Scientist: The target is a SnoaL-like domain-containing protein from Actinomycetes: MTTPSVPEPVASFIEHVNAHDEGAFLDAFVAEGVVDDWGRTFTGRAAIKTWSDKEFIGSRGTLTVEEVDVAGSTVTVVGDWRSNHANGRSRFVFDVDGDKIASMTIREG

The starting nanobody, numbered sequentially along its chain, is: QVQLVESGGALVQPGGSLRLSCAASGFTSSIFEMRWYRQAPGKEREWVAGILGSDGSTSYEDSVEGRFTISRDDARNTVYLQMNSLKPEDTAVYYCAAIATSAGGSKRQYWGQGTQVTVSS

A model of the two together, with the target as the first chain:
């Protein structure tokens, strides 16, 4: 089975997440980047860090990519998420701004 | 069959208190998080509070922190929202939500039907 090709900067972002590299994870966002976790939003790296320490990087989450869709600057990744917090197929919608991520929206896979 | 059933919505006076309940049933996997959302007339649905299944830690939207308390009763598979010092701005339909894994393996957010809270003199 062939893993779908994930475009940059999203491919590197997923590698940082799977390596649980908090510094690289946070640096991948623009300064006022947004995480939308099922309608709960975190704006800016400090807010994202607080959420991530508990529910994302800190829960040692990993994403195994299953599907990728690219539409303009929007990259949608569907894959299996495994963590100490939650497990299951998840949908991650990225709005890309140059080499950085402007937003990551988490929804049903 | 998965169900979330809210109850406890009522008409209350400003400054009053109300406790909402959300009974969860039919889930075949662990519920990762229970949440309360609300939707006021003409507004988008907004997150209010959440409680993690993993360690019971709680979180709150800024405008309700200190006034609302989310809690759970694992024996009854029920989540509560204690609402104190109620204001007219708290008037909304309150929705319970659960994040869990569906039978098909997807993380999914399940919704209740909503319960109306009205804060008015």
């Amino acid at each position: 089975m062939t893993t779908p090709s994930v475009p940059e900067p999203v491919a590197s972002f997923i590698e940082h997440v799977n390596a649980h590299d908090e510094g690289a994870f946070l640096d991948a966002f623009v300064a006022e980047g947004v995480v939308d976790d099922w309608g709960r939003t975190f704006t800016g790296r400090a807010a994202i860090k607080t959420w991530s320490d508990k529910e994302f990087i800190g829960s040692r989450g990993t994403l195994t990519v299953e599907e990728v869709d690219v539409a303009g600057s929007t990259v949608t990744v569907v894959g299996d998420w495994r963590s100490n917090h939650a497990n299951g197929r998840s949908r991650f919608v990225f709005d890309v701004d140059g080499d950085k991520i402007a937003s990551m929206t988490i929804r049903e896979g | 069959q998965v169900q979330l059933v809210e109850s406890g919505g009522a008409l209350v006076q400003p400054g009053g208190s109300l406790r909402l309940s959300c009974a969860a049933s039919g889930f075949t996997s662990s519920i990762f998080e229970m949440r309360w959302y609300r939707q006021a007339p003409g507004k988008e649905r907004e997150w209010v509070a959440g409680i993690l299944g993993s360690d019971g830690s709680t979180s709150y939207e800024d405008s309700v922190e200190g006034r609302f308390t989310i809690s759970r009763d694992d024996a009854r598979n029920t989540v509560y929202l204690q609402m104190n010092s109620l204001k007219p701005e708290d008037t909304a339909v309150y929705y319970c939500a659960a994040i869990a894994t569906s039978a098909g393996g997807s993380k999914r957010q399940y919704w209740g039907q909503g319960t109306q809270v009205t804060v008015s003199s």

How does it sit?

Colleague: Every structure, and every gain, loss or lack of change, is a computational estimate rather than a measurement. The binder's CDR3 runs along a target strand, where its Gly105 and Lys107 pair backbone to backbone with target Arg89. Binder Ile99, Lys107 and Gln109 gather around target Trp38. In CDR1, Arg35 forms a salt bridge with target Asp37, while framework Trp47 and CDR2's Ser59 meet target Arg40.

Scientist: What does the first trial, Arg108→Leu in CDR3, do?

Colleague: It is predicted to be very harmful. Binder Arg108 lies against target Glu108 and forms a salt bridge with it. With leucine the nanobody cannot be placed reliably, suggesting that this charge pair helps anchor the loop.

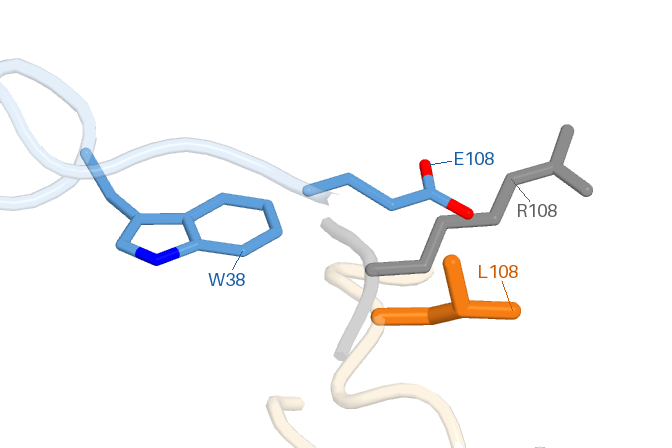
Arg108→Leu near target Trp38 and Glu108, with the old side chain gray, the new one orange and target residues blue. The close-ups each come from a single predicted structure, whose polar contacts are dashed; a bond that most other predictions lack is treated as absent in the text.

Scientist: And Ser57→Arg in CDR2?

Colleague: It scores far below the starting design. Serine only grazes target Lys54, whereas arginine presses against it, plausibly bringing two positive charges too close.

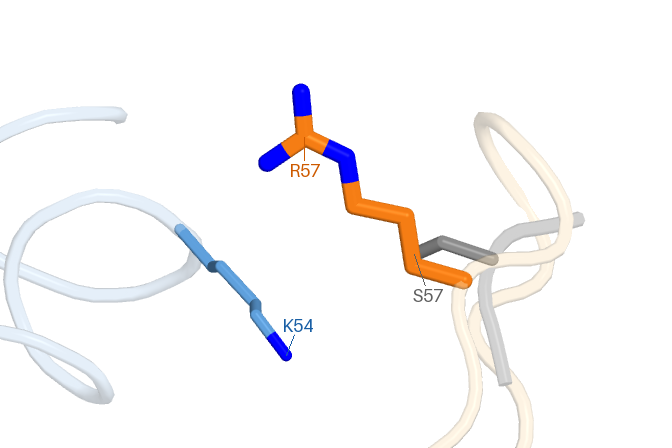
Ser57→Arg beside target Lys54.

Scientist: What about Ser57→Glu, with Ile99→Val in CDR3?

Colleague: Predicted binding is greatly reduced. Glutamate gains a salt bridge to target Lys54, but the shorter valine loses steady contact with target Trp38. Binder Arg35 also loses its hydrogen bond to target Asp37's backbone, and binder Leu52 leaves target His85. These losses may outweigh the new bridge, though neither swap is isolated.

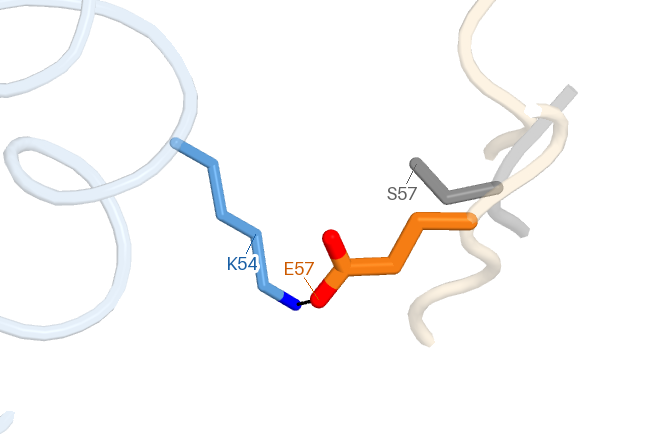
Ser57→Glu beside target Lys54.

Scientist: Phe32→Leu in CDR1, with Asp55→Gln in CDR2?

Colleague: The pair is computed to be strongly unfavorable. Phenylalanine rests on target Ala86 and Asn87, and aspartate just brushes target Lys54. The variant has no dependable pose, leaving the cause unclear.

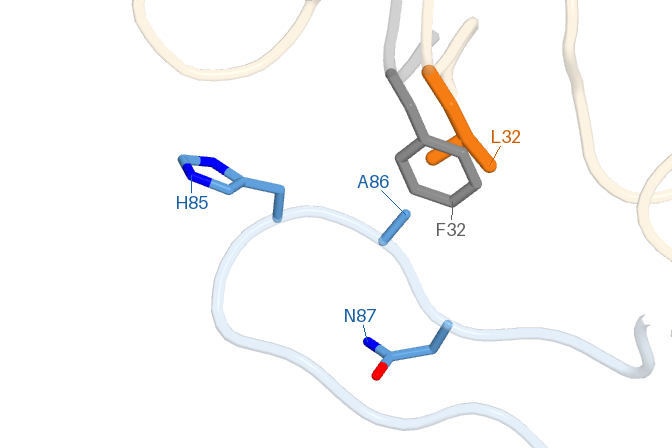
Phe32→Leu near target His85, Ala86 and Asn87.

Scientist: How do Ser106→Gln and Arg108→Tyr fare in CDR3?

Colleague: They score far below the start. Serine hydrogen-bonds to target Arg89 and arginine pairs with target Glu108, but their replacements' contacts are uncertain. Losing that positive charge could explain both this trial and the leucine result at 108, although glutamine may contribute.

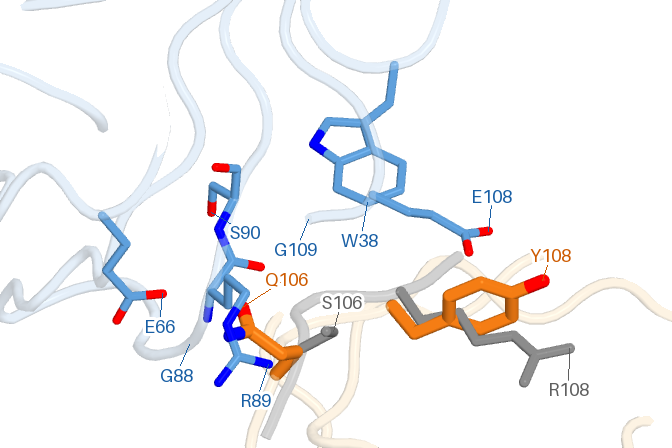
Ser106→Gln and Arg108→Tyr laid onto the earlier pose, near target Trp38, Arg89 and Glu108.

Scientist: And Gly105→Leu in the same loop?

Colleague: It is predicted to be highly deleterious, with no trustworthy placement. Glycine pairs with the backbone of target Arg89, and may allow a loop shape or close approach that leucine cannot.

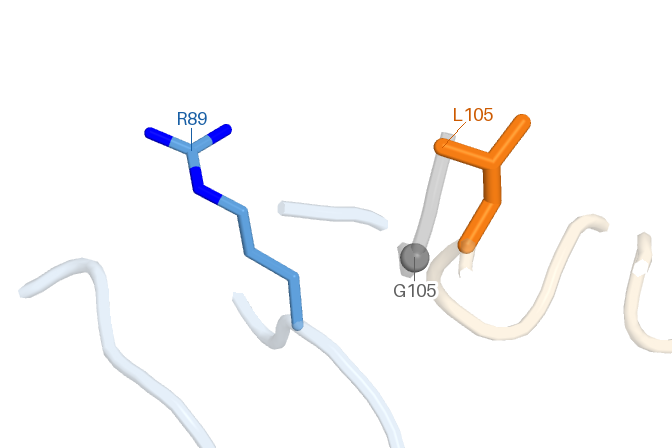
Gly105→Leu beside target Arg89.

Scientist: What of Arg35→Lys in CDR1, with Gly104→Leu in CDR3?

Colleague: Predicted binding is sharply reduced, so the start remains the working design. Besides its salt bridge, arginine hydrogen-bonds to the backbones of target Asp37 and Trp38, while glycine's backbone bonds to target Arg89. The variant's pose is unresolved. Lysine keeps the charge but lacks arginine's spread of hydrogen-bond donors, and leucine restricts the backbone; either could matter.

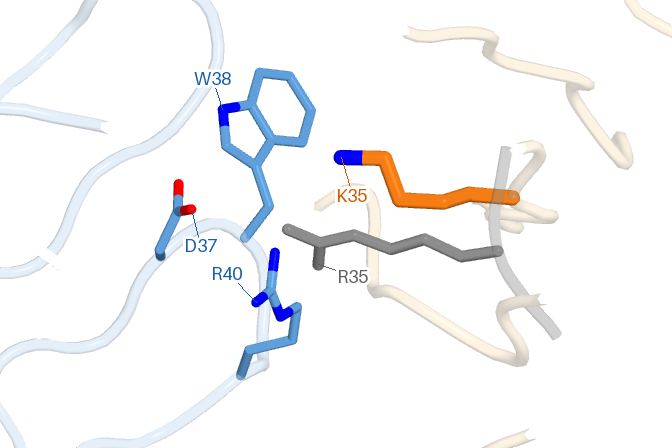
Arg35→Lys near target Asp37, Trp38 and Arg40.

Scientist: Phe32→Asp together with Ser106→Thr?

Colleague: This is computed to be favorable and becomes the working design. Aspartate still lies against target Ala86 but gives up the ring's packing with target Asn87. Threonine rests on target Gly109, where serine had bonded to target Arg89. Binder Lys107 also leaves target Ala86. These exchanges don't clearly explain the gain, and neither swap can take sole credit.

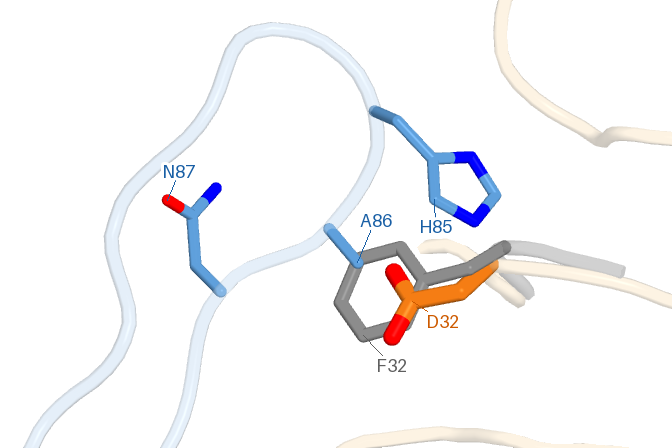
Phe32→Asp near target His85, Ala86 and Asn87.

Scientist: From there, Asp32→Thr and Asp55→Ser?

Colleague: Together they are predicted to be very harmful. In the working design, binder Asp32 touches target Ala86, and binder Asp55 now forms a salt bridge with target Lys54. The variant cannot be positioned with confidence. Serine cannot keep that bridge, which may account for part of the loss.

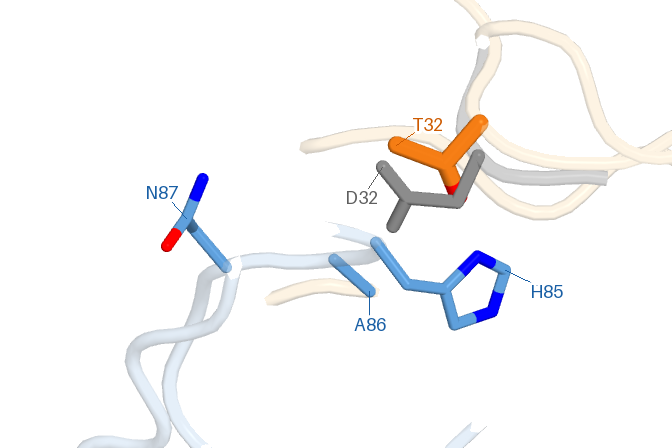
Asp32→Thr laid onto the earlier pose, near target His85, Ala86 and Asn87.

Scientist: What happens with Lys107→Tyr in CDR3?

Colleague: It scores far below the working design. Tyrosine retains the backbone bond to target Arg89 and the packing with target Trp38 and Gly88, while trading target Asn87 for Ala86. Its rigid ring may fit this space poorly.

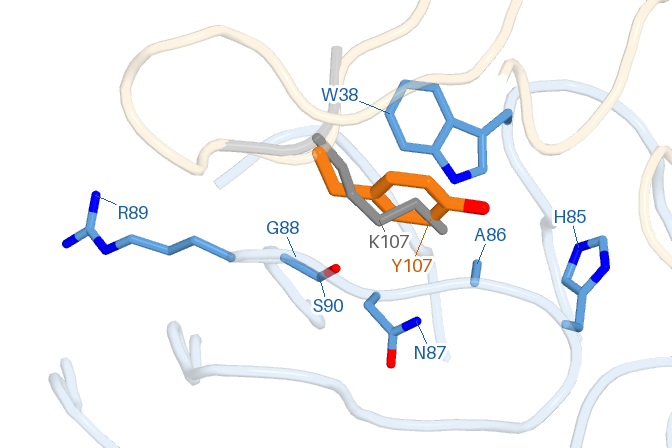
Lys107→Tyr among target Trp38, Ala86, Asn87, Gly88 and Arg89.

Scientist: And Lys107→Met with Thr106→Ser?

Colleague: Predicted binding is essentially unchanged, and neither swap is kept. Methionine, flexible like lysine, preserves its contacts and adds target Ala86. Serine only skims target Arg89 and Gly109, giving up threonine's closer packing. The charge at 107 seems dispensable, though the swaps could offset each other.

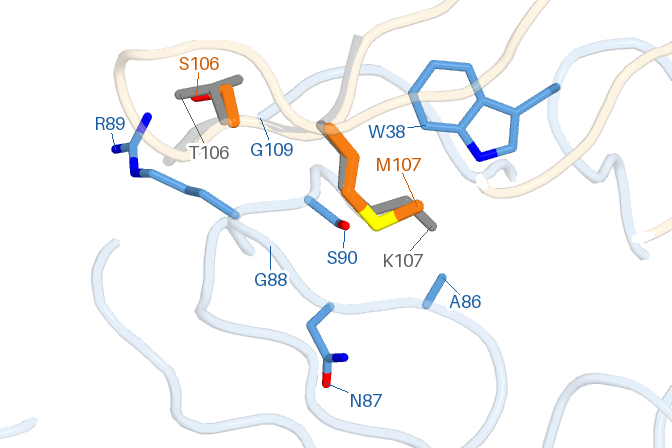
Lys107→Met and Thr106→Ser near target Trp38, Ala86, Arg89 and Gly109.

Scientist: What about Lys107→Ala?

Colleague: It is predicted to be beneficial and is carried forward. Alanine no longer reaches target Asn87, yet still sits against target Trp38 and Gly88 and bonds to target Arg89's backbone. A methyl group apparently supplies the useful packing without the cost of confining a long, charged side chain.

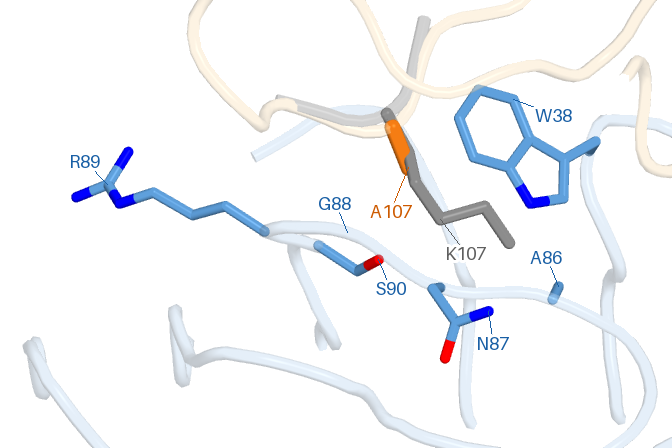
Lys107→Ala among target Trp38, Asn87, Gly88 and Arg89.

Scientist: Ser59→Ile in CDR2?

Colleague: That is computed to be unfavorable. Serine hydrogen-bonds to target Arg40, whereas isoleucine, lacking a hydroxyl, makes only glancing contact with target Arg40 and Glu55. Binder Glu33 gains a salt bridge to that arginine, but binder Arg35 stops packing against it, and binder Leu52 leaves target His85. A small polar residue seems better suited here.

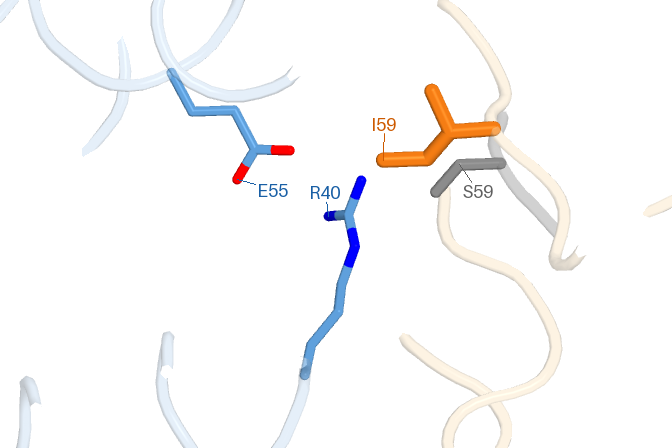
Ser59→Ile near target Arg40 and Glu55.

Scientist: How about Met34→Gln in CDR1, with Ser102→Thr in CDR3?

Colleague: Predicted binding is improved, and both join the working design. Neither position touches the target consistently, before or after. However, binder Asp32 gains a hydrogen bond to target Asn87's backbone, so one or both swaps may act indirectly by adjusting the loops.

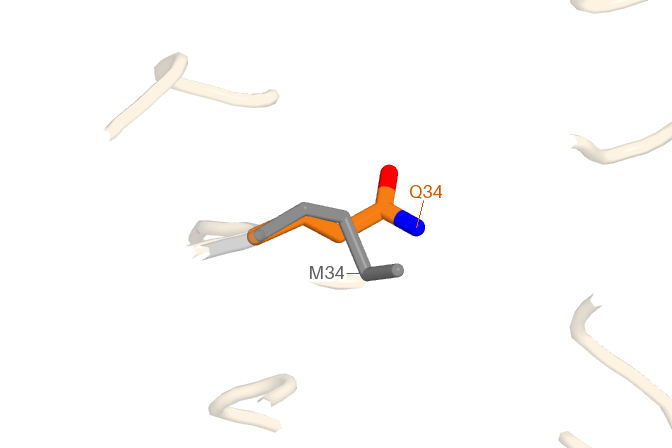
Met34→Gln, with no target residue close enough to be drawn.

Scientist: And Ala107→Tyr in this background?

Colleague: It is predicted to be strongly deleterious. Tyrosine keeps alanine's contacts and adds target Ala86, while binder Glu33 gains a salt bridge to target Arg40. But binder Asp32 loses its bond to target Asn87. Both tyrosine trials fit the idea that a ring crowds this site.

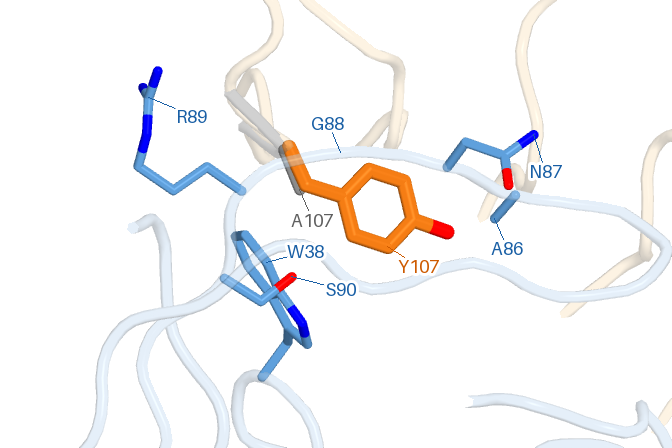
Ala107→Tyr among target Trp38, Ala86, Asn87, Gly88 and Arg89.

Scientist: What does Ile99→Tyr do in CDR3?

Colleague: It scores far below the working design. Tyrosine stays against target Trp38 and also reaches target Ala86, but binder Asp32 and Arg35 lose their hydrogen bonds to the backbones of target Asn87 and Asp37, respectively. The extra bulk may push those partners apart.

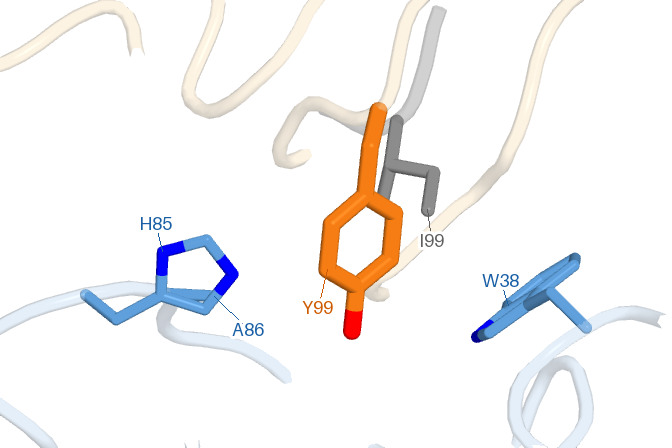
Ile99→Tyr near target Trp38, His85 and Ala86.

Scientist: Which design comes out best overall?

Colleague: The one carrying Phe32→Asp, Met34→Gln, Ser102→Thr, Ser106→Thr and Lys107→Ala. It scores far above the start, with a confidently predicted interface.

Its sequence is: QVQLVESGGALVQPGGSLRLSCAASGFTSSIDEQRWYRQAPGKEREWVAGILGSDGSTSYEDSVEGRFTISRDDARNTVYLQMNSLKPEDTAVYYCAAIATTAGGTARQYWGQGTQVTVSS

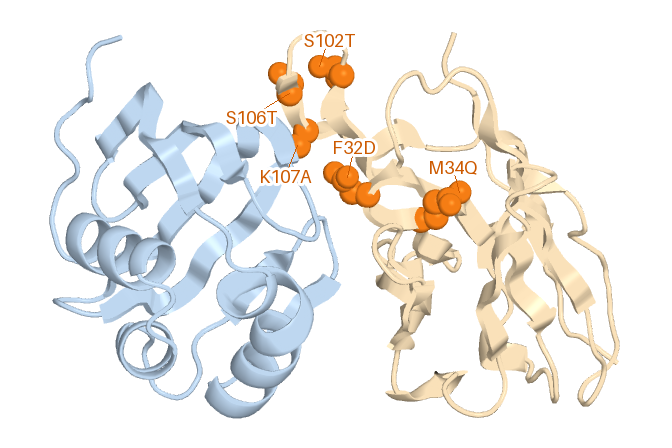
The whole final complex, with the target pale blue, the binder pale orange and side chains that differ from the start as orange spheres.

Scientist: So what does this target want from a binder?

Colleague: The predictions favor a CDR3 that pairs with the backbone of target Arg89, with glycine at 105, a small side chain at 107, and arginine at 108 facing target Glu108. Against target Trp38, they favor a medium-sized hydrophobic residue, the binder's Ile99. They also favor keeping binder Arg35 by target Asp37 and a small hydroxyl at binder position 59 by target Arg40. Binder Asp32, Gln34, Thr102 and Thr106 are supported only by paired swaps, as is keeping Arg35, Asp55 and Gly104.

On the binder, the predictions argue against tyrosine at 99 or 107, leucine at 105, arginine at 57 beside target Lys54, and removing the charge at 108. Added contacts tend not to pay when existing hydrogen bonds to the target's backbone are lost.